Q: The target is a colicin D immunity protein domain-containing protein from Duganella radicis.

Target sequence: MSNQKSDWRERIMRTAFDKFSYLIGLFLRQQLSAQEFSGTFINQFLDEKEPLPEPLFLLLDELFGDADSFTTDQGLLAENPGFYLDEKGLEAKTRDILRRMQMWHTRSQDAVEAMRQFEKIEGVEEQQILDWIAEGRT

Starting minibinder sequence: SELRRQIAEVKRRIRIKERRLERAKQKLMELGPEFRSMYERVIRRLERMIAELERIKDELERRLREEEQ

The predicted pose of the binder on its target:
Amino acid sequence: MSNQKSDWRERIMRTAFDKFSYLIGLFLRQQLSAQEFSGTFINQFLDEKEPLPEPLFLLLDELFGDADSFTTDQGLLAENPGFYLDEKGLEAKTRDILRRMQMWHTRSQDAVEAMRQFEKIEGVEEQQILDWIAEGRT
Amino acid sequence: SELRRQIAEVKRRIRIKERRLERAKQKLMELGPEFRSMYERVIRRLERMIAELERIKDELERRLREEEQ
């Protein structure tokens, strides 16, 4: 049996990663407009009920700033080009965030798997130590 | 006028961000101390964005006064 604390964290990361990746995917596959995506993403991010792992949170917070800066207002875009994003700008930022989310997720899965292998080795040693303690308890 | 339309739009965006700011503050109050720094980051971002929108609004209002003279 895997470590209960490790299983709990893994389930939360997988659920959060899957949920946001799915929404981002809808936008990048043109199944949501930039207007629909930005509003929906912001609400989902601000309404998340469970704590996000900090590395994922920081990536989503960056995308939150990009989504919050999106506008279709050409006057605002023209006057403030370093502040506002159009649809192409939001799409580019979103692709970059997804790529970085996926890289983080892969590294996290590798680290969890390494910890499980270490715990299997440690558990065997721990059981032997416990057996010795039980046998030698005086 | 176009300036009046832009001022109205910026004011609307400020109201939206102010509501998002209140939601983030509410979230901060609900979470434990280990998550406080993350939501303080969201709050600071929203406060900076509201401040920039106020600057944009003030500039548009200045231009509108000039245009009406």
């Amino acid at each position: 049996m895997s470590n209960q604390k490790s299983d709990w964290r893994e389930r939360i990361m997988r659920t959060a990663f899957d949920k946001f990746s799915y929404l981002i995917g809808l936008f990048l596959r043109q199944q949501l407009s930039a207007q629909e995506f930005s509003g929906t993403f912001i609400n989902q991010f601000l309404d998340e009920k469970e704590p996000l792992p900090e590395p994922l949170f920081l990536l989503l917070d960056e995308l939150f700033g990009d989504a919050d800066s999106f506008t279709t207002d050409q006057g605002l875009l023209a006057e403030n080009p370093g502040f506002y994003l159009d649809e192409k700008g939001l799409e580019a930022k979103t692709r970059d965030i997804l790529r970085r989310m996926q890289m983080w997720h892969t590294r996290s899965q590798d680290a969890v798997e390494a910890m499980r292998q270490f715990e299997k080795i440690e558990g065997v040693e721990e059981q032997q130590i416990l057996d010795w303690i039980a046998e030698g308890r005086t | 006028s176009e300036l009046r339309r832009q001022i109205a739009e910026v004011k609307r965006r400020i109201r939206i961000k102010e509501r998002r700011l209140e939601r983030a503050k509410q979230k901060l109050m609900e979470l434990g101390p280990e998550f406080r720094s993350m939501y303080e980051r969201v709050i600071r971002r929203l406060e900076r964005m509201i401040a920039e929108l106020e600057r944009i609004k003030d500039e548009l209002e200045r231009r509108l006064r000039e245009e009406e003279q």

A: All structures and binding changes here are computed predictions, not laboratory measurements.

Q: After changing binder Arg55 to Ala, is the binder predicted to hold the target more or less avidly?

A: Less avidly, so the starting design remains the baseline. Neither side chain at this second-helix position makes a steady contact with the target, and the contacts leave the decline unexplained.

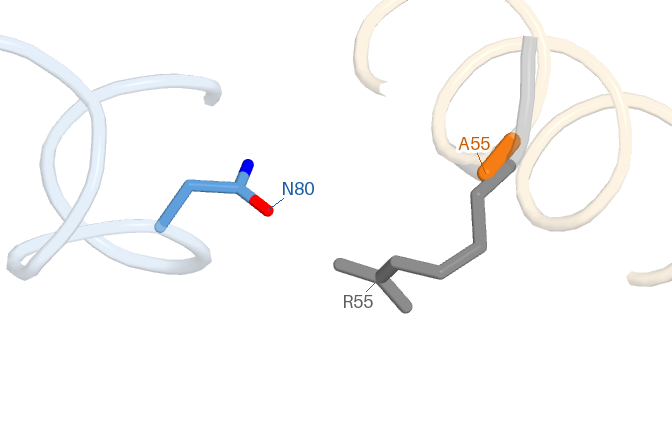
Binder Arg55 to Ala near target Asn80, with the old side chain gray, the new one orange and the target's residues blue. These views use one predicted model apiece and draw its polar contacts as dashes; the text follows the consensus of the predictions, so the two can differ.

Q: Would binder Arg23 to Asn with Phe35 to Tyr be worth keeping?

A: No, predicted binding falls sharply. In the first helix, Arg23 hydrogen-bonds to target Asn43, lies against target Leu46 and forms a salt bridge with target Asp47. The shorter, neutral Asn keeps none of these. In the second helix, Tyr35 loses the contact Phe makes with target Pro51, and elsewhere binder Lys27 loses its hydrogen bond to the backbone of target Glu48. Either substitution could be responsible, and both are dropped.

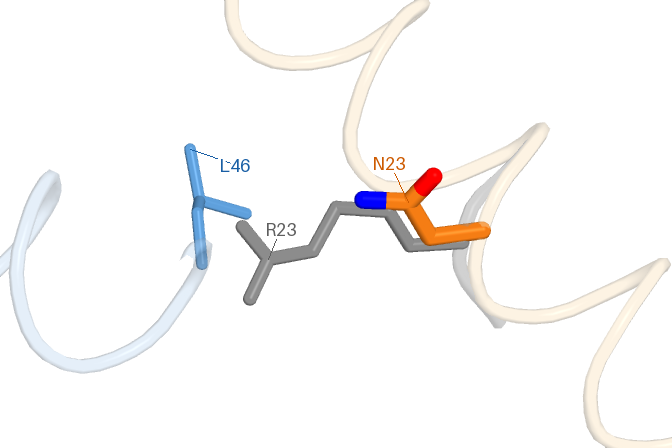
Binder Arg23 to Asn beside target Leu46, with the old binder laid onto the new pose.

Q: How would you characterise the impact of binder Leu60 to Asn on the bound state?

A: The modelled bound state is stabilised, and this candidate becomes the baseline. Neither residue at this second-helix position steadily touches the target, so the effect may be indirect. In the first helix, binder Gln6 settles against target Gly75 and Leu76, while binder Val10 loses its contact with that leucine.

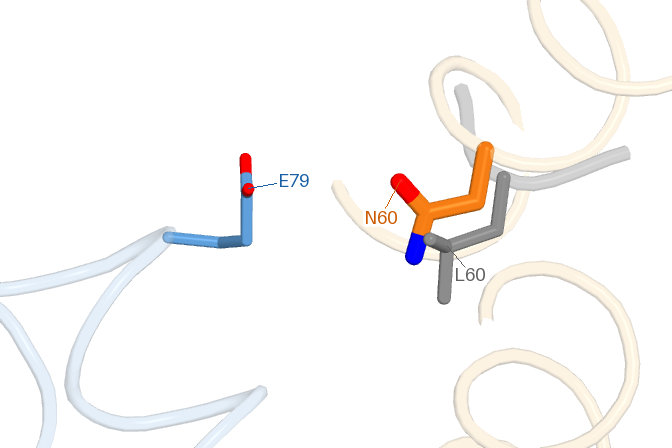
Binder Leu60 to Asn near target Glu79.

Q: What do binder Tyr39 to Ala and Ile56 to Val do to binding?

A: They greatly weaken predicted binding and are discarded. Both shrink side chains on the second helix. Tyr39 rests against target Phe57, a contact Ala loses. Ile56 lies against target Asn80 and Phe83, whereas Val only grazes Asn80. Binder Met49 also loses touch with target Ser69 and Phe83. Leaving aromatic surface uncovered is a plausible cause, though the two substitutions cannot be separated.

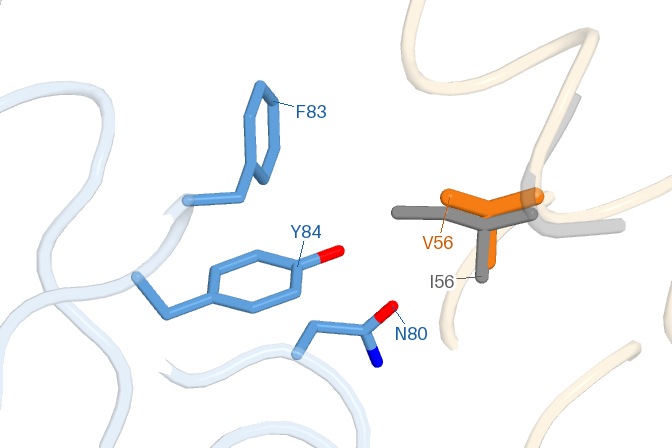
Binder Ile56 to Val with target Asn80, Phe83 and Tyr84.

Q: After binder Phe35 to Gln, is binding expected to be more or less avid?

A: Apparently neither, so the baseline stays. Gln sits against target Pro51 as Phe does, which suggests that this contact does not need an aromatic ring.

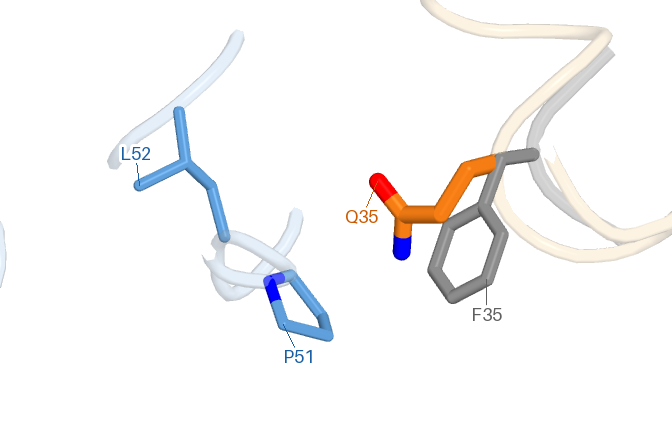
Binder Phe35 to Gln with target Pro51 and Leu52.

Q: If binder Arg13 to Gln and Met49 to Leu were adopted, would they be worth keeping?

A: Yes, predicted binding improves greatly, and both enter the baseline. In the first helix, Arg13 hydrogen-bonds to target Thr71 and the backbone of target Phe70, and leans on Thr71 and target Tyr84. Gln gives up the first two partners but stays against Tyr84 and hydrogen-bonds to it. In the second helix, Leu49 keeps Met's contacts with target Asp68 and Phe83 while losing target Ser69. Binder Val10 also returns to target Leu76. A compact polar group may suit the tyrosine, and a less flexible hydrophobic one the phenylalanine, but neither substitution can be credited alone.

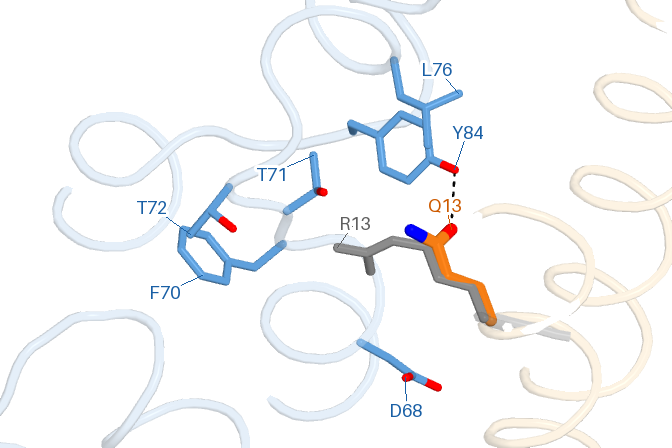
Binder Arg13 to Gln with target residues including Phe70, Thr71 and Tyr84.

Q: How does binder Gln6 to Asn affect the bound state?

A: It is strongly destabilised in the prediction, so Gln stays. Gln6 lies against target Leu76, while Asn, one methylene shorter, only brushes target Asp73. Binder Arg5 also loses its salt bridge with that aspartate. Reach probably matters here, since the amide group is the same.

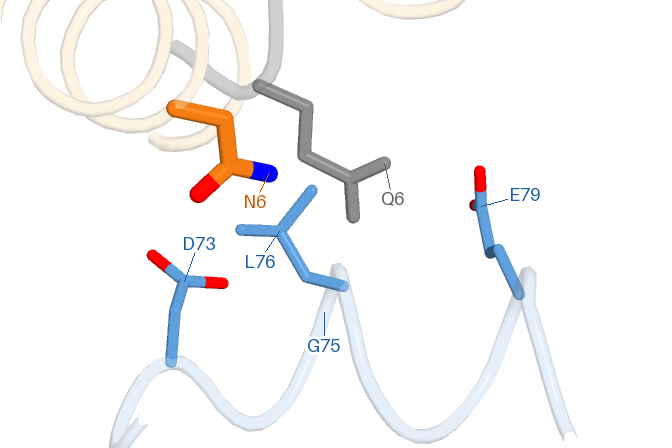
Binder Gln6 to Asn with target Asp73, Gly75, Leu76 and Glu79.

Q: What do binder Arg41 to Ile and Ile56 to Arg do to binding?

A: Nothing notable; predicted binding holds steady and neither is retained. In the second helix, Arg41 touches target Leu58 and forms a salt bridge with target Asp61, while Ile scarcely reaches either. Arg56 keeps the contact with target Phe83 and adds a hydrogen bond to target Asn80. The two changes might offset each other, or both might matter little.

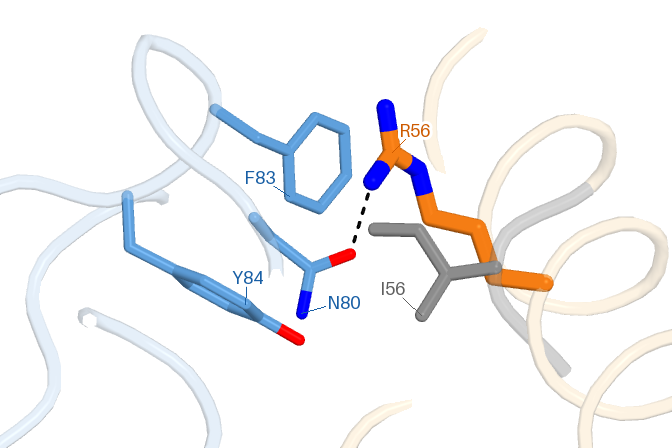
Binder Ile56 to Arg with target Asn80, Phe83 and Tyr84.

Q: With binder Arg20 to Asn and Ile56 to Arg, is predicted binding more or less avid?

A: More avid, and the pair is carried into the baseline. Arg56 again hydrogen-bonds to target Asn80 and lies on target Phe83, a sensible role for a long chain with a polar tip. In the first helix, Asn20 keeps Arg's contact with target Leu46 but loses target Ile42 and the salt bridge to target Asp68. Binder Arg63 also loses its salt bridge with target Glu79. The contacts do not readily explain the gain, and because Arg56 previously came with a different partner, neither substitution is isolated.

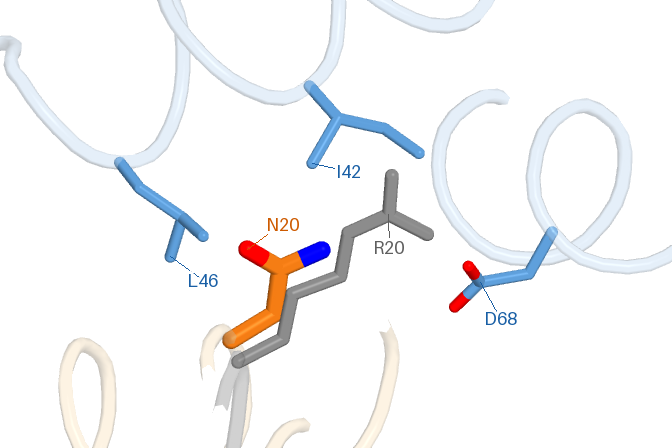
Binder Arg20 to Asn with target Ile42, Leu46 and Asp68.

Q: Would binder Arg41 to Lys be worth adopting?

A: Not especially; predicted binding barely changes, and Arg stays. In this baseline Arg41 touches target Leu58 with no steady salt bridge, and the similarly long, positive Lys does the same.

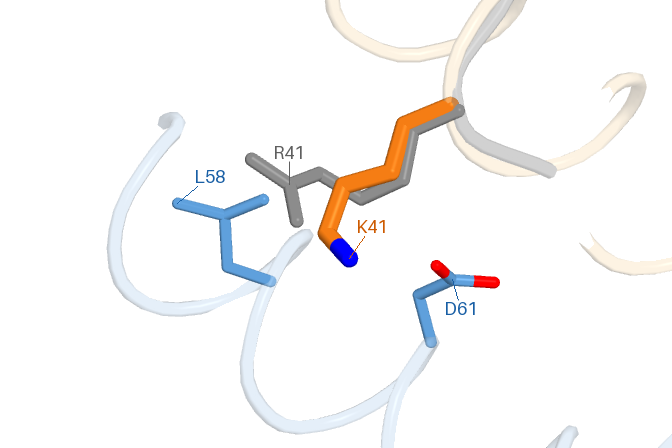
Binder Arg41 to Lys with target Leu58 and Asp61.

Q: What is the impact of binder Glu2 to Gln on the bound state?

A: The computed bound state is essentially unaltered, as is the baseline. At the start of the first helix, Glu2 only skims target Gly75, and Gln has no steady contact, so there seems little to lose.

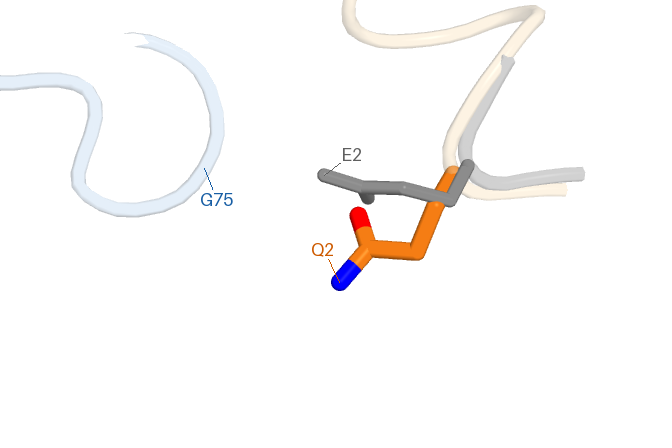
Binder Glu2 to Gln near target Gly75.

Q: What does binder Arg41 to Ile do on its own?

A: Predicted binding holds steady, and the candidate is set aside. Ile trades the contact with target Leu58 for a faint touch on it and on target Asp61, while binder Arg45 gains contact with target Phe64. Position 41 appears not to need a positive charge.

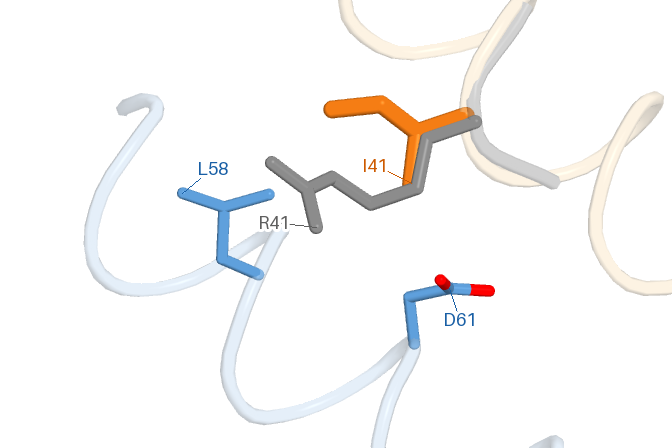
Binder Arg41 to Ile with target Leu58 and Asp61.

Q: After binder Glu2 to His, is the target expected to be bound more or less avidly?

A: Apparently neither, so Glu remains. In place of a glancing touch on target Gly75, His hydrogen-bonds to target Glu79, and binder Arg63 regains its salt bridge there. Such bonds at the interface's edge may do little more than replace bonds to water.

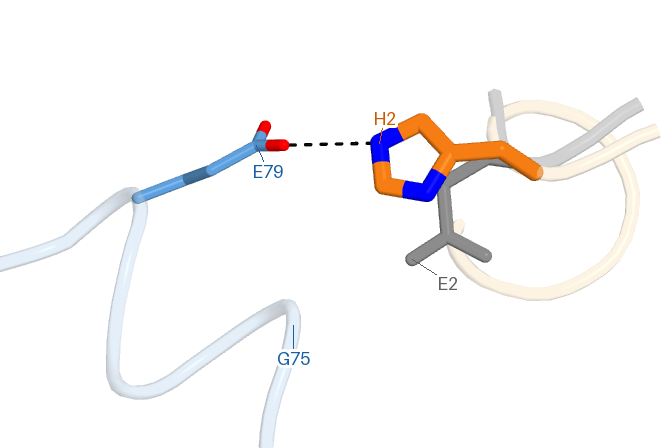
Binder Glu2 to His with target Gly75 and Glu79.

Q: If binder Arg5 to Thr were adopted, would it be worth keeping?

A: No, predicted binding declines, and Arg is kept. From the first helix, Arg5 forms a salt bridge with target Asp73, which the short, neutral Thr hardly touches. Losing positive charge near that aspartate is a likely cause, and the return of the bridge between binder Arg63 and target Glu79 does not make up for it.

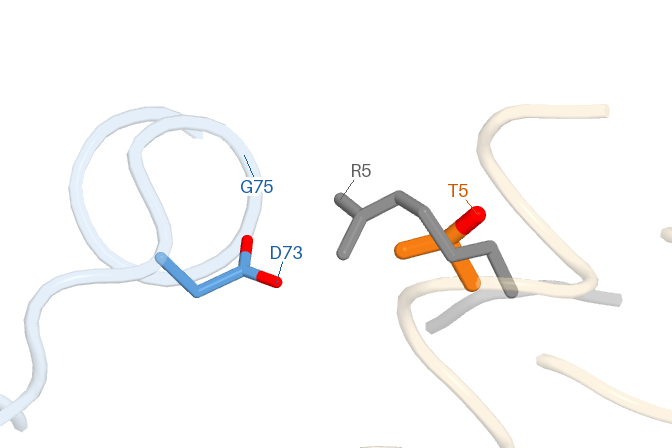
Binder Arg5 to Thr with target Asp73 and Gly75.

Q: How do binder Arg5 to Lys and Leu31 to Val affect the bound state?

A: Its predicted stability is about the same, and the baseline stands. Lys also loses the salt bridge and only grazes target Asp73, but unlike Thr it keeps the positive charge, which may be enough. Position 31, in the loop between the helices, has no steady target contact with either residue. Binder Arg41 regains its salt bridge to target Asp61, so compensation is also possible.

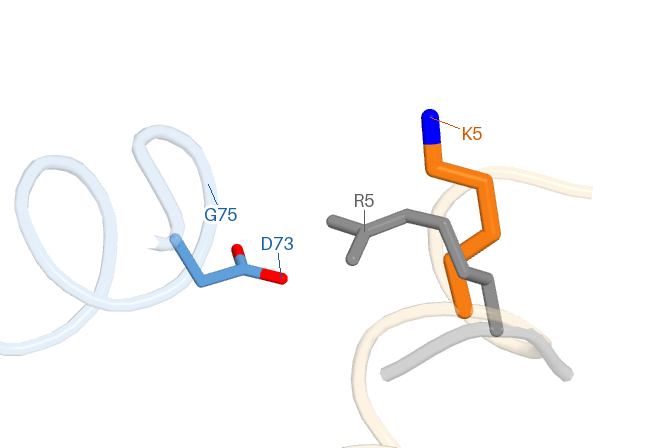
Binder Arg5 to Lys with target Asp73 and Gly75.

Q: What does binder Gln6 to Arg do to binding?

A: Nothing notable in the prediction, so Gln is retained. Arg preserves the contact with target Leu76 and adds a salt bridge to target Glu79. Taken with the Asn result, this suggests that reaching the leucine matters more than charge.

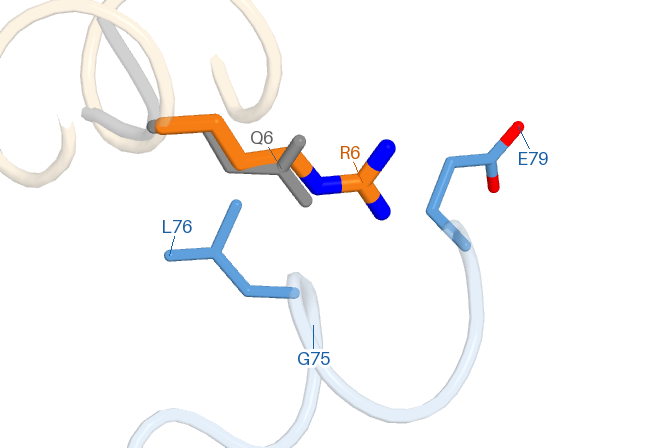
Binder Gln6 to Arg with target Gly75, Leu76 and Glu79.

Q: Does binder Glu2 to Arg make predicted binding more or less avid?

A: It looks unchanged, and the baseline stays. Where Glu merely skims target Gly75, Arg forms a salt bridge with target Glu79, and binder Gln6 hydrogen-bonds to the same glutamate. Once again, engaging that residue brings no clear benefit.

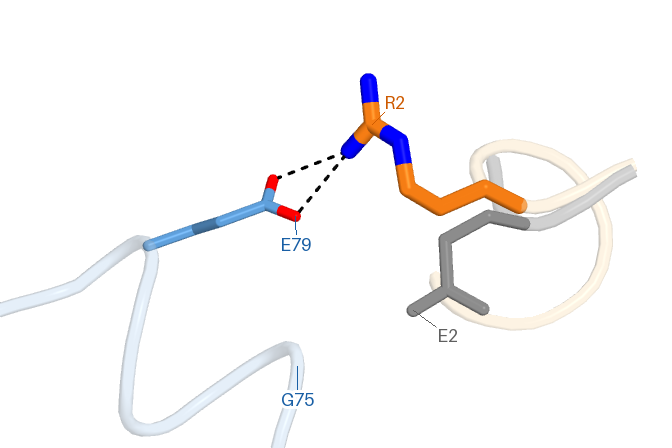
Binder Glu2 to Arg with target Gly75 and Glu79.

Q: Would binder Glu2 to Asp with Leu46 to Ala be worth keeping?

A: Not especially; predicted binding hardly moves, and neither is adopted. Asp2 makes no steady contact. In the second helix, binder Leu46 only brushes target Phe64 and Asp68, and Ala loses even that. Both original contacts are marginal, which may explain the tolerance, although binder Gln13 and Arg45 also gain hydrogen bonds, to target Thr71 and the backbone of target Asp61 respectively.

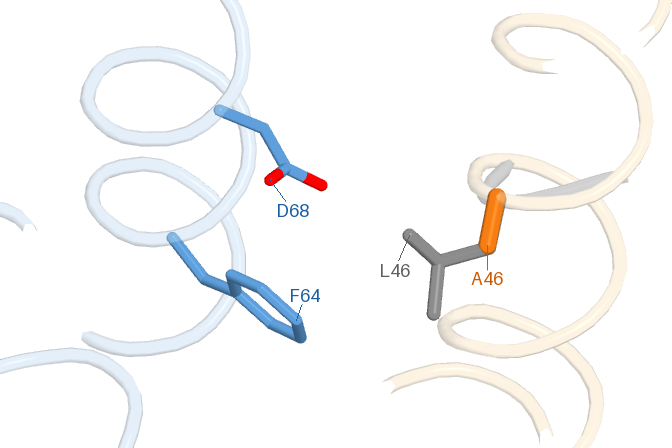
Binder Leu46 to Ala with target Phe64 and Asp68.

Q: How would you characterise the impact of binder Arg5 to Glu and Glu52 to Ala on the bound state?

A: The modelled bound state is strongly destabilised, and both are rejected. Glu5 loses the salt bridge with target Asp73 and may be repelled by it. In the second helix, Ala52 loses Glu's contact with target Phe83. Binder Gln6 also leaves target Leu76, binder Gln13 loses its hydrogen bond to target Tyr84, and binder Arg56 leaves target Phe83. The charge reversal fits the other results at position 5, but its share of the loss is unknown.

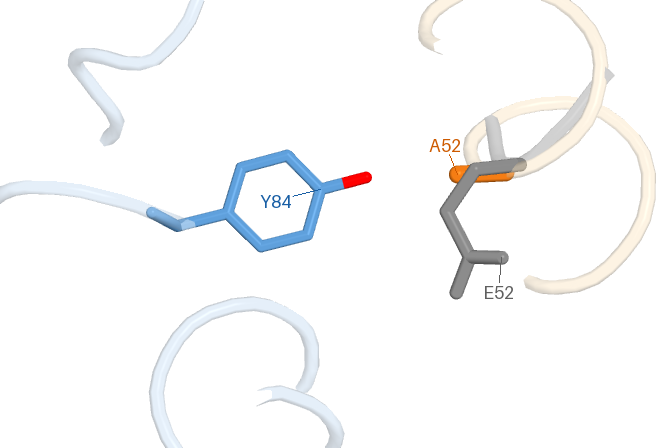
Binder Glu52 to Ala near target Tyr84, with the old binder laid onto the new pose.

Q: Which design is the best overall?

A: The one carrying Arg13 to Gln, Arg20 to Asn, Met49 to Leu, Ile56 to Arg and Leu60 to Asn. It is predicted to bind far better than the starting design, with a confidently modelled interface.

Final sequence: SELRRQIAEVKRQIRIKERNLERAKQKLMELGPEFRSMYERVIRRLERLIAELERRKDENERRLREEEQ

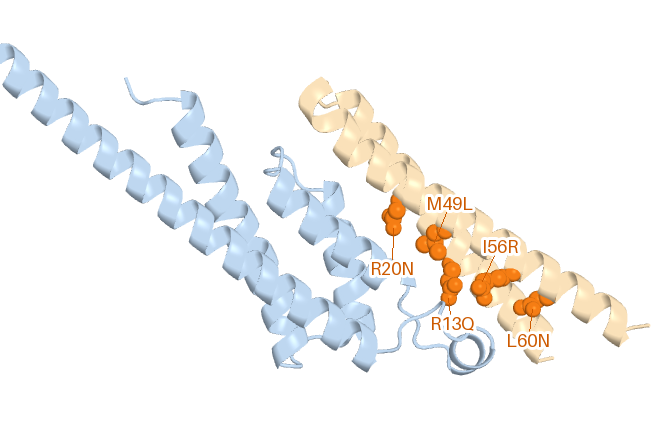
The whole final complex, with the target pale blue, the binder pale orange and the side chains that differ from the start as orange spheres.

Q: What does this target want from a binder?

A: On the binder's first helix, the predictions favor a positive residue at position 5 near target Asp73, and one at position 6 long enough to reach target Leu76, such as Gln or Arg. The best design also sets Gln13 against target Tyr84 and Asn20 against target Leu46, and pairs Lys17 and Arg23 with target Asp68 and Asp47.

On the second helix, they favor covering the target's aromatic residues. Binder Met38, Tyr39 and Val42 meet target Phe57, while binder Leu49, Glu52, Leu53 and Arg56 gather around target Phe83. Support for these positions comes from paired substitutions or from contacts alone.

Binder positions 2 and 41 tolerate varied side chains, and extra bonds to target Glu79 bring no predicted gain. The predictions argue against shortening binder Gln6, removing the positive charge at position 5 and, less certainly, trimming Arg23 or the side chains that cover the target's aromatic rings. Residues without steady target contacts also deserve care, since the predictions favor Arg over Ala at binder position 55 and Asn over Leu at position 60.